The target is the DUF5666 domain-containing protein from Haladaptatus.

Target sequence: MTLVQTLGDVELGERIRMTVDGDSTIEGEATPVDYDPEERLRVEIDGEEDSRVRRDVRADRKNGDWTTPKVRRYTPNQGDWAVRGVVTDVRIEER

Starting binder sequence: SESPEEKGARDLFRIVQAAVEIGPEAVRRNLLKYMPAEIIEKYGDEVVEELDLSEEGKKKYAELLKEVGKEKREREERERGRRR

Co-folded model of the target and the binder:
């Protein structure tokens, strides 16, 4: 399955583990936010020490092709999402 | 360990907090897909009050969650009726 297909199949509350840029690992409980198979994927991932900091994975479909999913991080002081890396692997884990 | 009620309220907050950034259609879609009517009805107002929104935004989403909770309740009752 592709990265987008795997992320699109994530259910609320499942724990996922991702490899970012081929070497970093992030993991946490998932909240599916948006998945339109023709347009957009967005899943939030819990696990930050500061509860006000958020992370998600986002991909977009353009001209029939998906962008590579990217990890983003939101800090309330900056008020915006910043790309932190590219997802290179994703696995759904049991709790 | 977390009680089922605590987990339900937490899940509701997480879905609503994230989907509000997209808009009311995303909130409706995700709540109908993932949340039992009972949880939406019981915790909806409390969850909306915790959101980082203006008072107008909170009022709008509190009304939306009531509508969605009612819609979800009706769907759940139809599903029970069909299984008879």
């Amino acid at each position: 399955m592709t990265l987008v297909q795997t992320l699109g199949d994530v259910e609320l509350g499942e724990r996922i583990r991702m490899t970012v840029d081929g070497d970093s690992t992030i993991e946490g409980e998932a909240t599916p936010v948006d998945y339109d198979p023709e347009e957009r994927l967005r899943v939030e991932i819990d696990g930050e020490e500061d509860s006000r900091v958020r992370r998600d994975v986002r991909a977009d479909r353009k001209n029939g092709d998906w962008t590579t999913p990217k990890v983003r991080r939101y800090t309330p002081n900056q008020g915006d999402w910043a790309v932190r890396g590219v997802v290179t692997d994703v696995r759904i884990e049991e709790r | 360990s977390e009680s089922p009620e605590e987990k339900g309220a937490r899940d509701l907050f997480r879905i609503v907090q994230a989907a509000v950034e997209i808009g009311p259609e995303a909130v409706r879609r995700n709540l109908l897909k993932y949340m039992p009517a009972e949880i939406i009805e019981k915790y909806g107002d409390e969850v909306v009050e915790e959101l980082d929104l203006s008072e107008e935004g909170k009022k709008k989403y509190a009304e939306l969650l009531k509508e969605v909770g009612k819609e979800k309740r009706e769907r759940e009752e139809r599903e029970r009726g069909r299984r008879r």

All structures and binding effects here are computed predictions, not experimental measurements.

## Mutant 1: E21->D

Does E21->D, in the binder's first helix, improve predicted binding? Yes, it does. The starting design has no reliable placement on the target, whereas D21 forms a salt bridge with target R54, despite lying near the like-charged target E44. The shorter side chain may hold its charge in a better spot. This mutant becomes the parent.

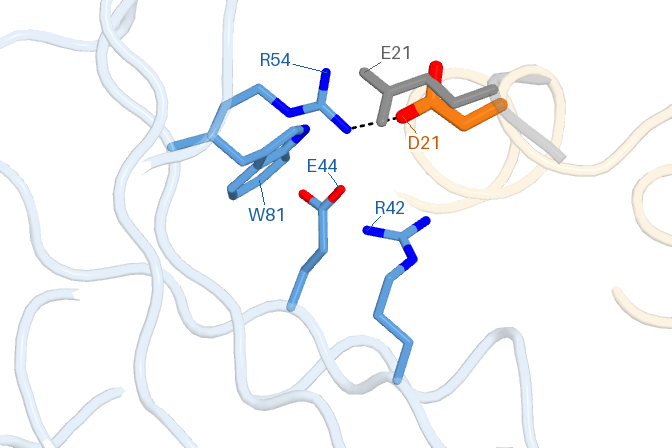
E21->D near target R42, E44, R54 and W81, with the old side chain gray, the new one orange and target residues blue. Only one of the repeated predictions is pictured each time, with dashes for its possible hydrogen bonds; the text counts only contacts that most of the models share.

## Mutant 2: N30->V

Is predicted binding preserved with N30->V, in the second helix? No, it is reduced. Binder N30 rests against target V33 and hydrogen-bonds to its backbone. Valine cannot make that bond and only grazes V33, which probably outweighs the contacts gained elsewhere. N30 stays.

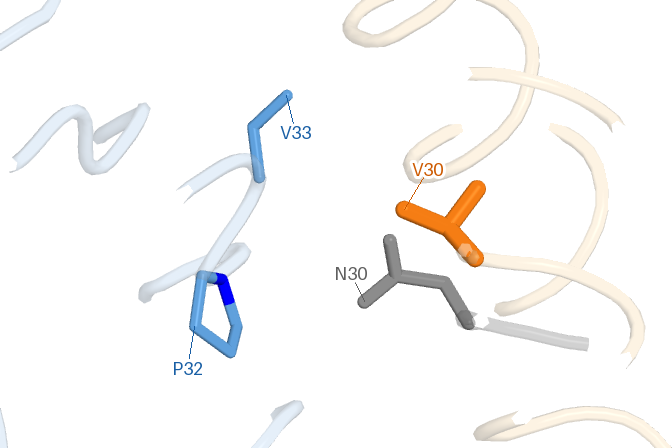
N30->V beside target P32 and V33.

## Mutant 3: Y34->F

Does Y34->F help or harm predicted binding? It harms it. In the second helix, Y34 lies against target L12 and hydrogen-bonds to target E11. Phenylalanine keeps L12 and reaches target P32, but lacks the hydroxyl. Losing the E11 contact may be the cost, along with binder I22 and N30 no longer packing against target V33. The parent is unchanged.

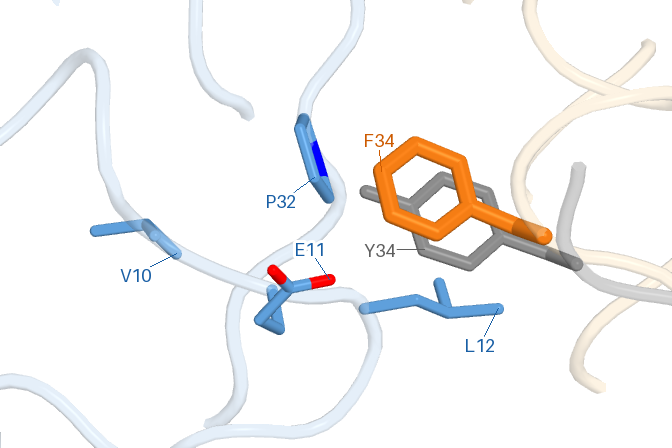
Y34->F with target V10, E11, L12 and P32.

## Mutant 4: A19->E + K33->L

Does A19->E + K33->L make a better binder? No, a far worse one in the prediction. In the parent, A19 just brushes target V33, and K33 just brushes target E11. The mutant cannot be placed reliably. A large, charged residue beside the hydrophobic V33 is a plausible cause, but the mutations are not separated, and both are dropped.

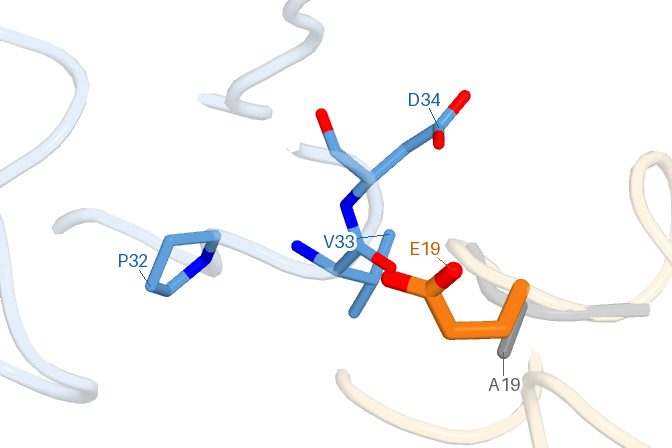
A19->E, overlaid on the parent's pose, near target P32, V33 and D34.

## Mutant 5: D11->R + E38->K

Is predicted binding preserved with D11->R + E38->K? Preserved and improved. Binder D11, in the first helix, sits near the like-charged target E29. Arginine turns that repulsion into a salt bridge and also leans on target L12. Binder R14 trades its bridge to E29 for packing against target T31, and binder R10 pairs with target D46. Position 38, in the third helix, makes no lasting contact either way. The contacts point to R11, though neither mutation is tested alone. Both enter the parent.

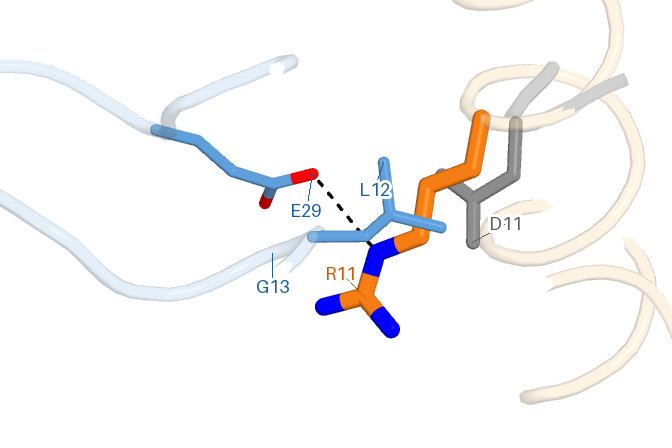
D11->R with target L12, G13 and E29.

## Mutant 6: Y34->V

Does Y34->V help or harm modelled binding? It harms it greatly, leaving no dependable binding position. Valine probably has too little reach to replace the ring against target L12, and it cannot make tyrosine's hydrogen bond to target E11. Y34 stays.

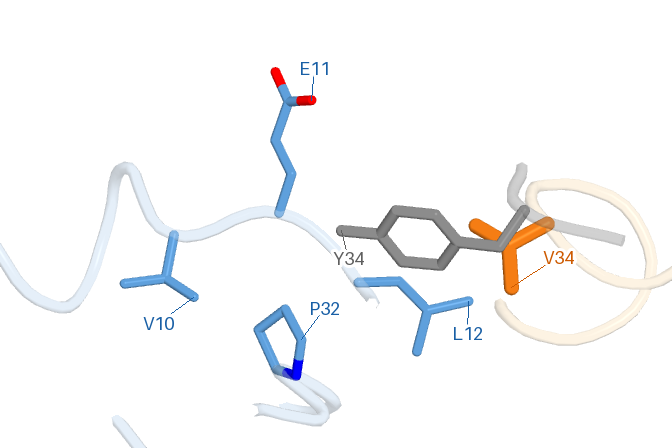
Y34->V near target V10, E11, L12 and P32.

## Mutant 7: I22->V

Does I22->V improve predicted binding? No, it is about the same. In the first helix, I22 packs against target V33 and D34, which the shorter valine only skims. Other contacts shift both ways, including a new salt bridge from binder R29 to target D34, and the changes may cancel. The parent keeps I22.

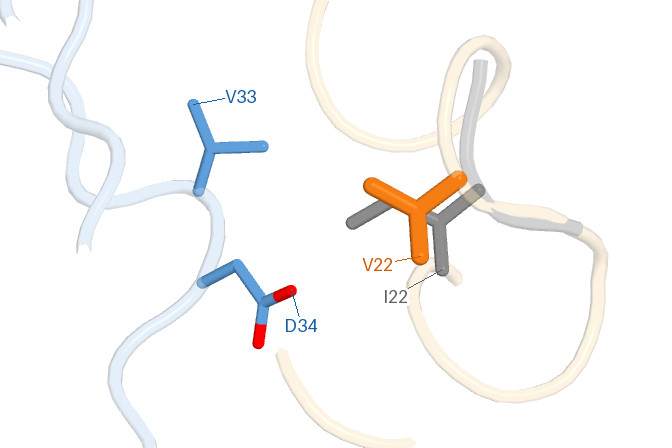
I22->V beside target V33 and D34.

## Mutant 8: A19->R + Y34->F

Is predicted binding preserved with A19->R + Y34->F? No, it falls sharply, and the model finds no convincing complex. Binder A19 now nestles against target V33, where arginine may not fit, while F34 cannot keep the hydrogen bond to target E11. Y34->F alone was milder on an earlier parent, which casts suspicion on R19. Neither is kept.

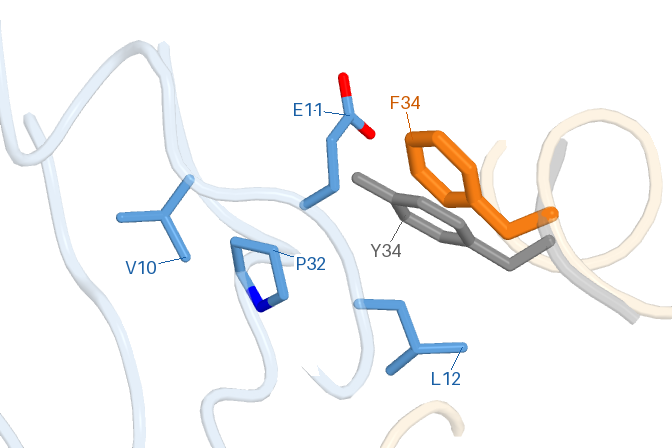
Y34->F, overlaid on the parent's pose, near target V10, E11, L12 and P32.

## Mutant 9: A19->Y

Does A19->Y help or harm predicted binding? It harms it severely. This mutation alone leaves the binder's placement uncertain. The space where alanine meets target V33 seems too tight for an aromatic ring, and crowding would also fit the results with E19 and R19. The parent stands.

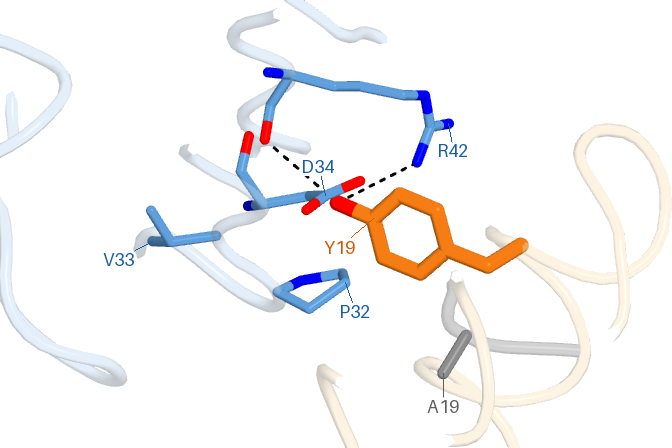
A19->Y near target P32, V33, D34 and R42.

## Mutant 10: A18->V + Y34->R

Does A18->V + Y34->R make a better binder? No, the model finds it far worse. Binder A18 packs against target E44, and its backbone hydrogen-bonds to target R42. Valine adds contact with target V33 but loses that bond. Binder R34 keeps target L12 and bonds to the backbone of target P32, but gives up the ring and the bond to target E11. Either mutation could be responsible, and both are discarded.

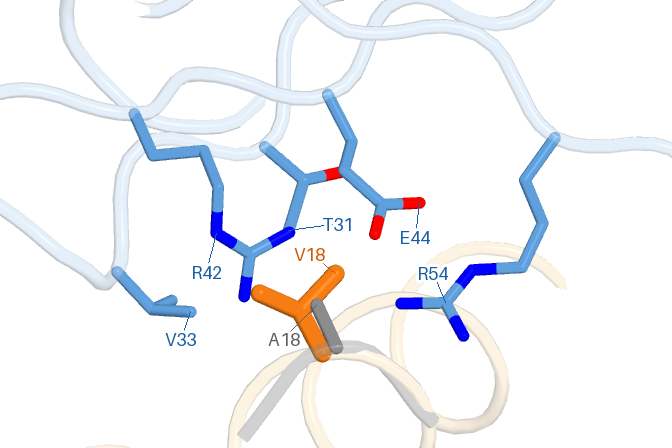
A18->V among target T31, V33, R42, E44 and R54.

## Mutant 11: R14->W + Y34->F

Is predicted binding preserved with R14->W + Y34->F? No, it is greatly reduced, with no trustworthy placement. In the parent, R14 lies on target T31 and forms a salt bridge with target D46, while Y34 hydrogen-bonds to target E11. The replacements can make neither polar link, and the losses may compound. The parent remains.

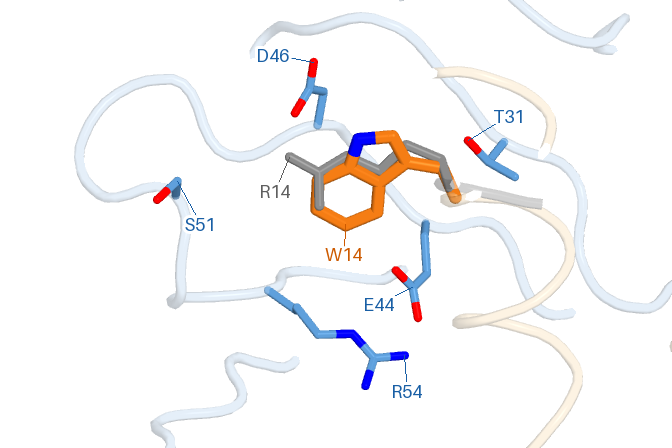
R14->W near target T31, E44, D46, S51 and R54.

## Mutant 12: I15->V + Y34->W

Does I15->V + Y34->W help or harm predicted binding? It helps. Binder V15 keeps isoleucine's contacts with target L12 and V33. Binder W34 gives up the hydrogen bond to target E11 but spreads across target E11, L12 and P32. Its broad ring may repay the lost bond as phenylalanine's could not, although V15 may contribute too. The pair is carried forward.

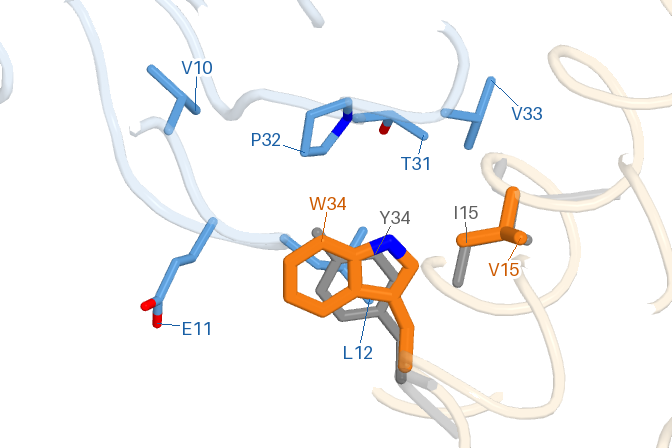
I15->V + Y34->W with target V10, E11, L12, T31, P32 and V33.

## Mutant 13: Q17->D + N30->I

Does Q17->D + N30->I improve predicted binding? No, it is far worse, and no clear binding mode emerges. Binder Q17 lies along target R54, and aspartate may be too short to do the same. Isoleucine, like valine earlier, cannot make N30's hydrogen bond to the backbone of target V33. Their shares of the loss are unknown, and neither is kept.

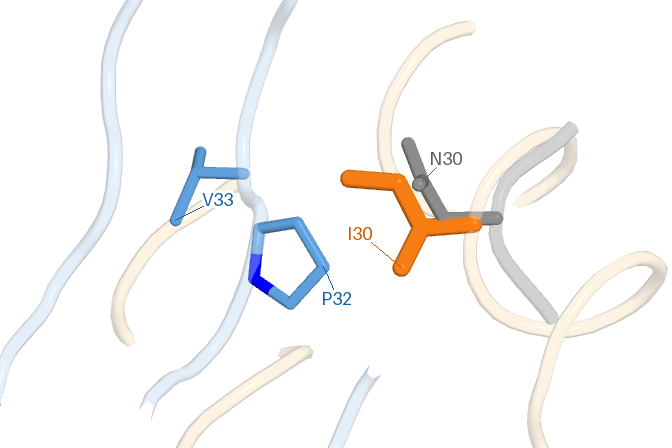
N30->I beside target P32 and V33.

## Mutant 14: A19->E + I22->T

Is predicted binding preserved with A19->E + I22->T? No, it drops steeply, and the complex becomes uncertain. Binder A19 touches target V33, and I22 touches target D34. Shortening I22 was tolerated earlier, so the bulky E19 is the likelier cause, though threonine's polarity could matter. The parent is retained.

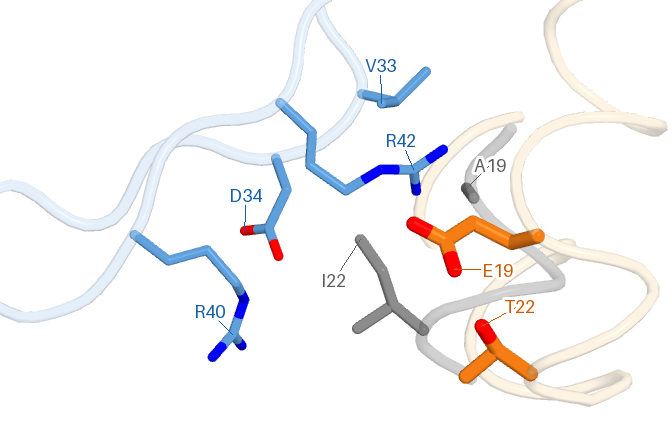
A19->E + I22->T near target V33, D34, R40 and R42.

## Mutant 15: R14->W

Does R14->W alone help or harm predicted binding? It harms it. Tryptophan covers target E29, T31 and D46 but cannot keep arginine's salt bridge to D46. Binder D21 also loses a bridge to target R42. This acidic patch appears to prefer a positive charge to a large ring, so R14 stays.

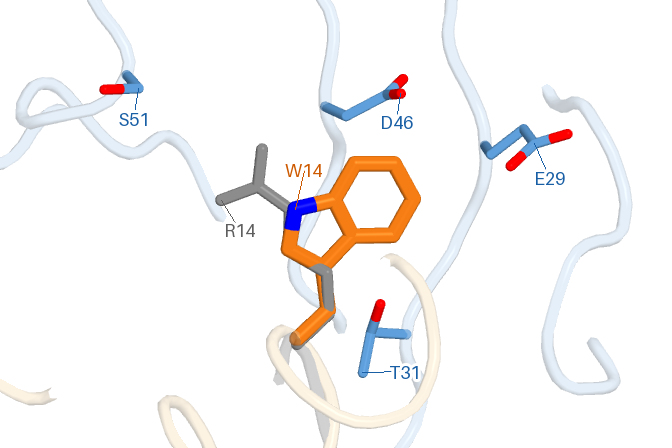
R14->W with target E29, T31, D46 and S51.

## Mutant 16: A19->S

Does A19->S make a better binder? Yes, according to the prediction. Serine makes no persistent target contact, whereas alanine touches target V33. Elsewhere, binder R11 settles against target L12 and binder R29 pairs with target D34, while binder N30 loses its packing against V33. Serine is small enough to avoid crowding, but its own contacts do not explain the gain. This becomes the parent.

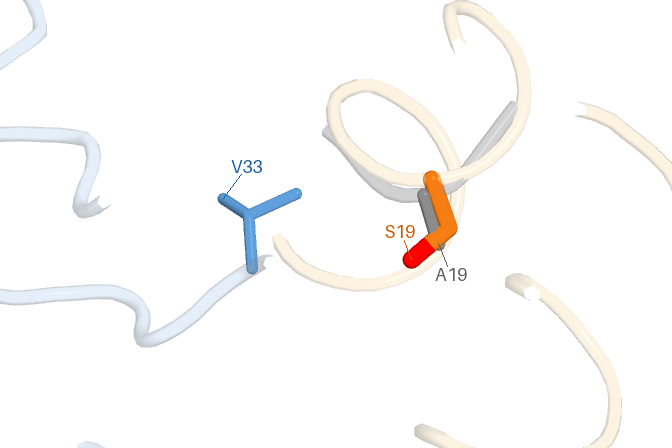
A19->S beside target V33.

## Mutant 17: Q17->E

Is predicted binding preserved with Q17->E? No, it is reduced. Glutamine packs against target R54. Glutamate forms a salt bridge with it but also brings negative charge close to target E44, and binder R11 loses touch with target L12. With binder D21 already near E44, another acid may cost more than its bridge earns. Q17 stays.

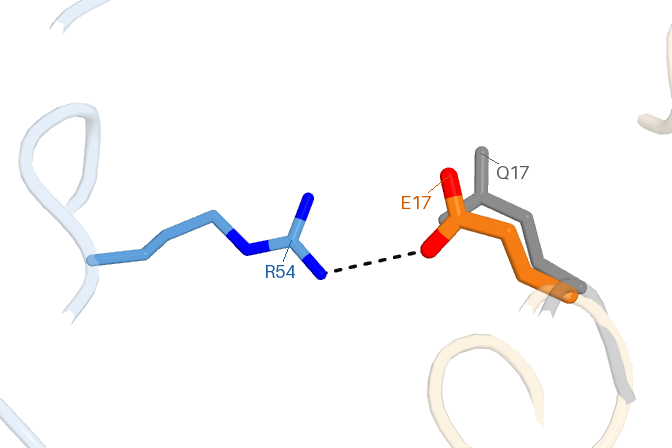
Q17->E beside target R54, with the parent overlaid on the mutant's pose.

## Mutant 18: D21->H

Does D21->H help or harm predicted binding? It harms it. Binder D21 forms salt bridges with target R42 and R54, while histidine only grazes R42. Relief from repulsion by target E44 apparently does not make up for those bridges. D21 is kept.

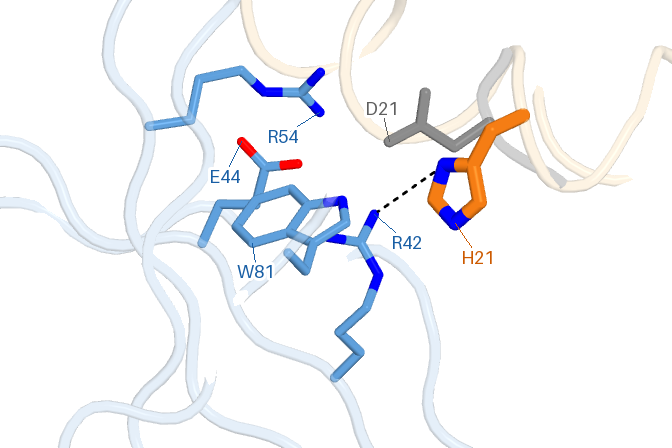
D21->H with target R42, E44, R54 and W81.

## Mutant 19: R10->T + Q17->E

Does R10->T + Q17->E improve predicted binding? No, it weakens it. Binder R10 bridges target E29 and D46, and threonine holds neither, though binder R14 picks up E29. Binder E17 again pairs with target R54 while approaching target E44. Since Q17->E is unfavorable alone, the cost of T10 is unclear. Neither is adopted.

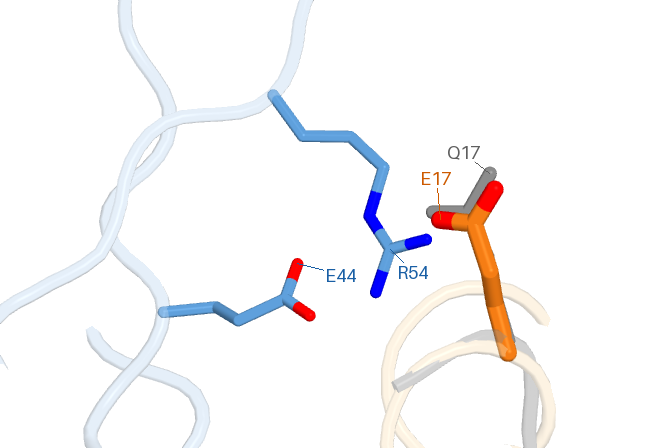
Q17->E with target E44 and R54.

## What the target favors

The best design is mutant 16, predicted to bind far better than the start and with a confidently modelled interface. It carries D11->R + I15->V + A19->S + E21->D + Y34->W + E38->K.

Final binder sequence: SESPEEKGARRLFRVVQASVDIGPEAVRRNLLKWMPAKIIEKYGDEVVEELDLSEEGKKKYAELLKEVGKEKREREERERGRRR

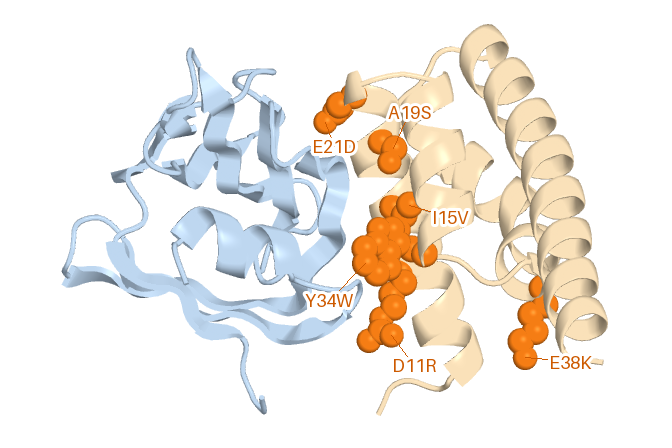
The whole final complex, with the target pale blue, the binder pale orange and side chains that differ from the start as orange spheres.

On the binder's first helix, the predictions favor arginines at 10, 11 and 14, around the target's acidic E29 and D46 and the neighboring T31. They favor aspartate at 21 to pair with target R42 and R54, and a neutral glutamine at 17 against R54. Aliphatic residues at 15 and 22 meet target L12 and D34, respectively. Alanine at 18 fits against target V33 and E44, with its backbone bonded to R42, and position 19 does best small, as serine.

On the binder's second helix, R29 pairs with target D34, and N30 supplies a hydrogen bond to the backbone of target V33. Position 34 suits a large aromatic residue over target E11, L12 and P32, with tryptophan, alongside binder V15, faring best.

The predictions disfavor bulk at binder position 19, a hydrophobic residue at 30, valine or phenylalanine at 34, tryptophan at 14, an acid at 17 and the loss of aspartate at 21.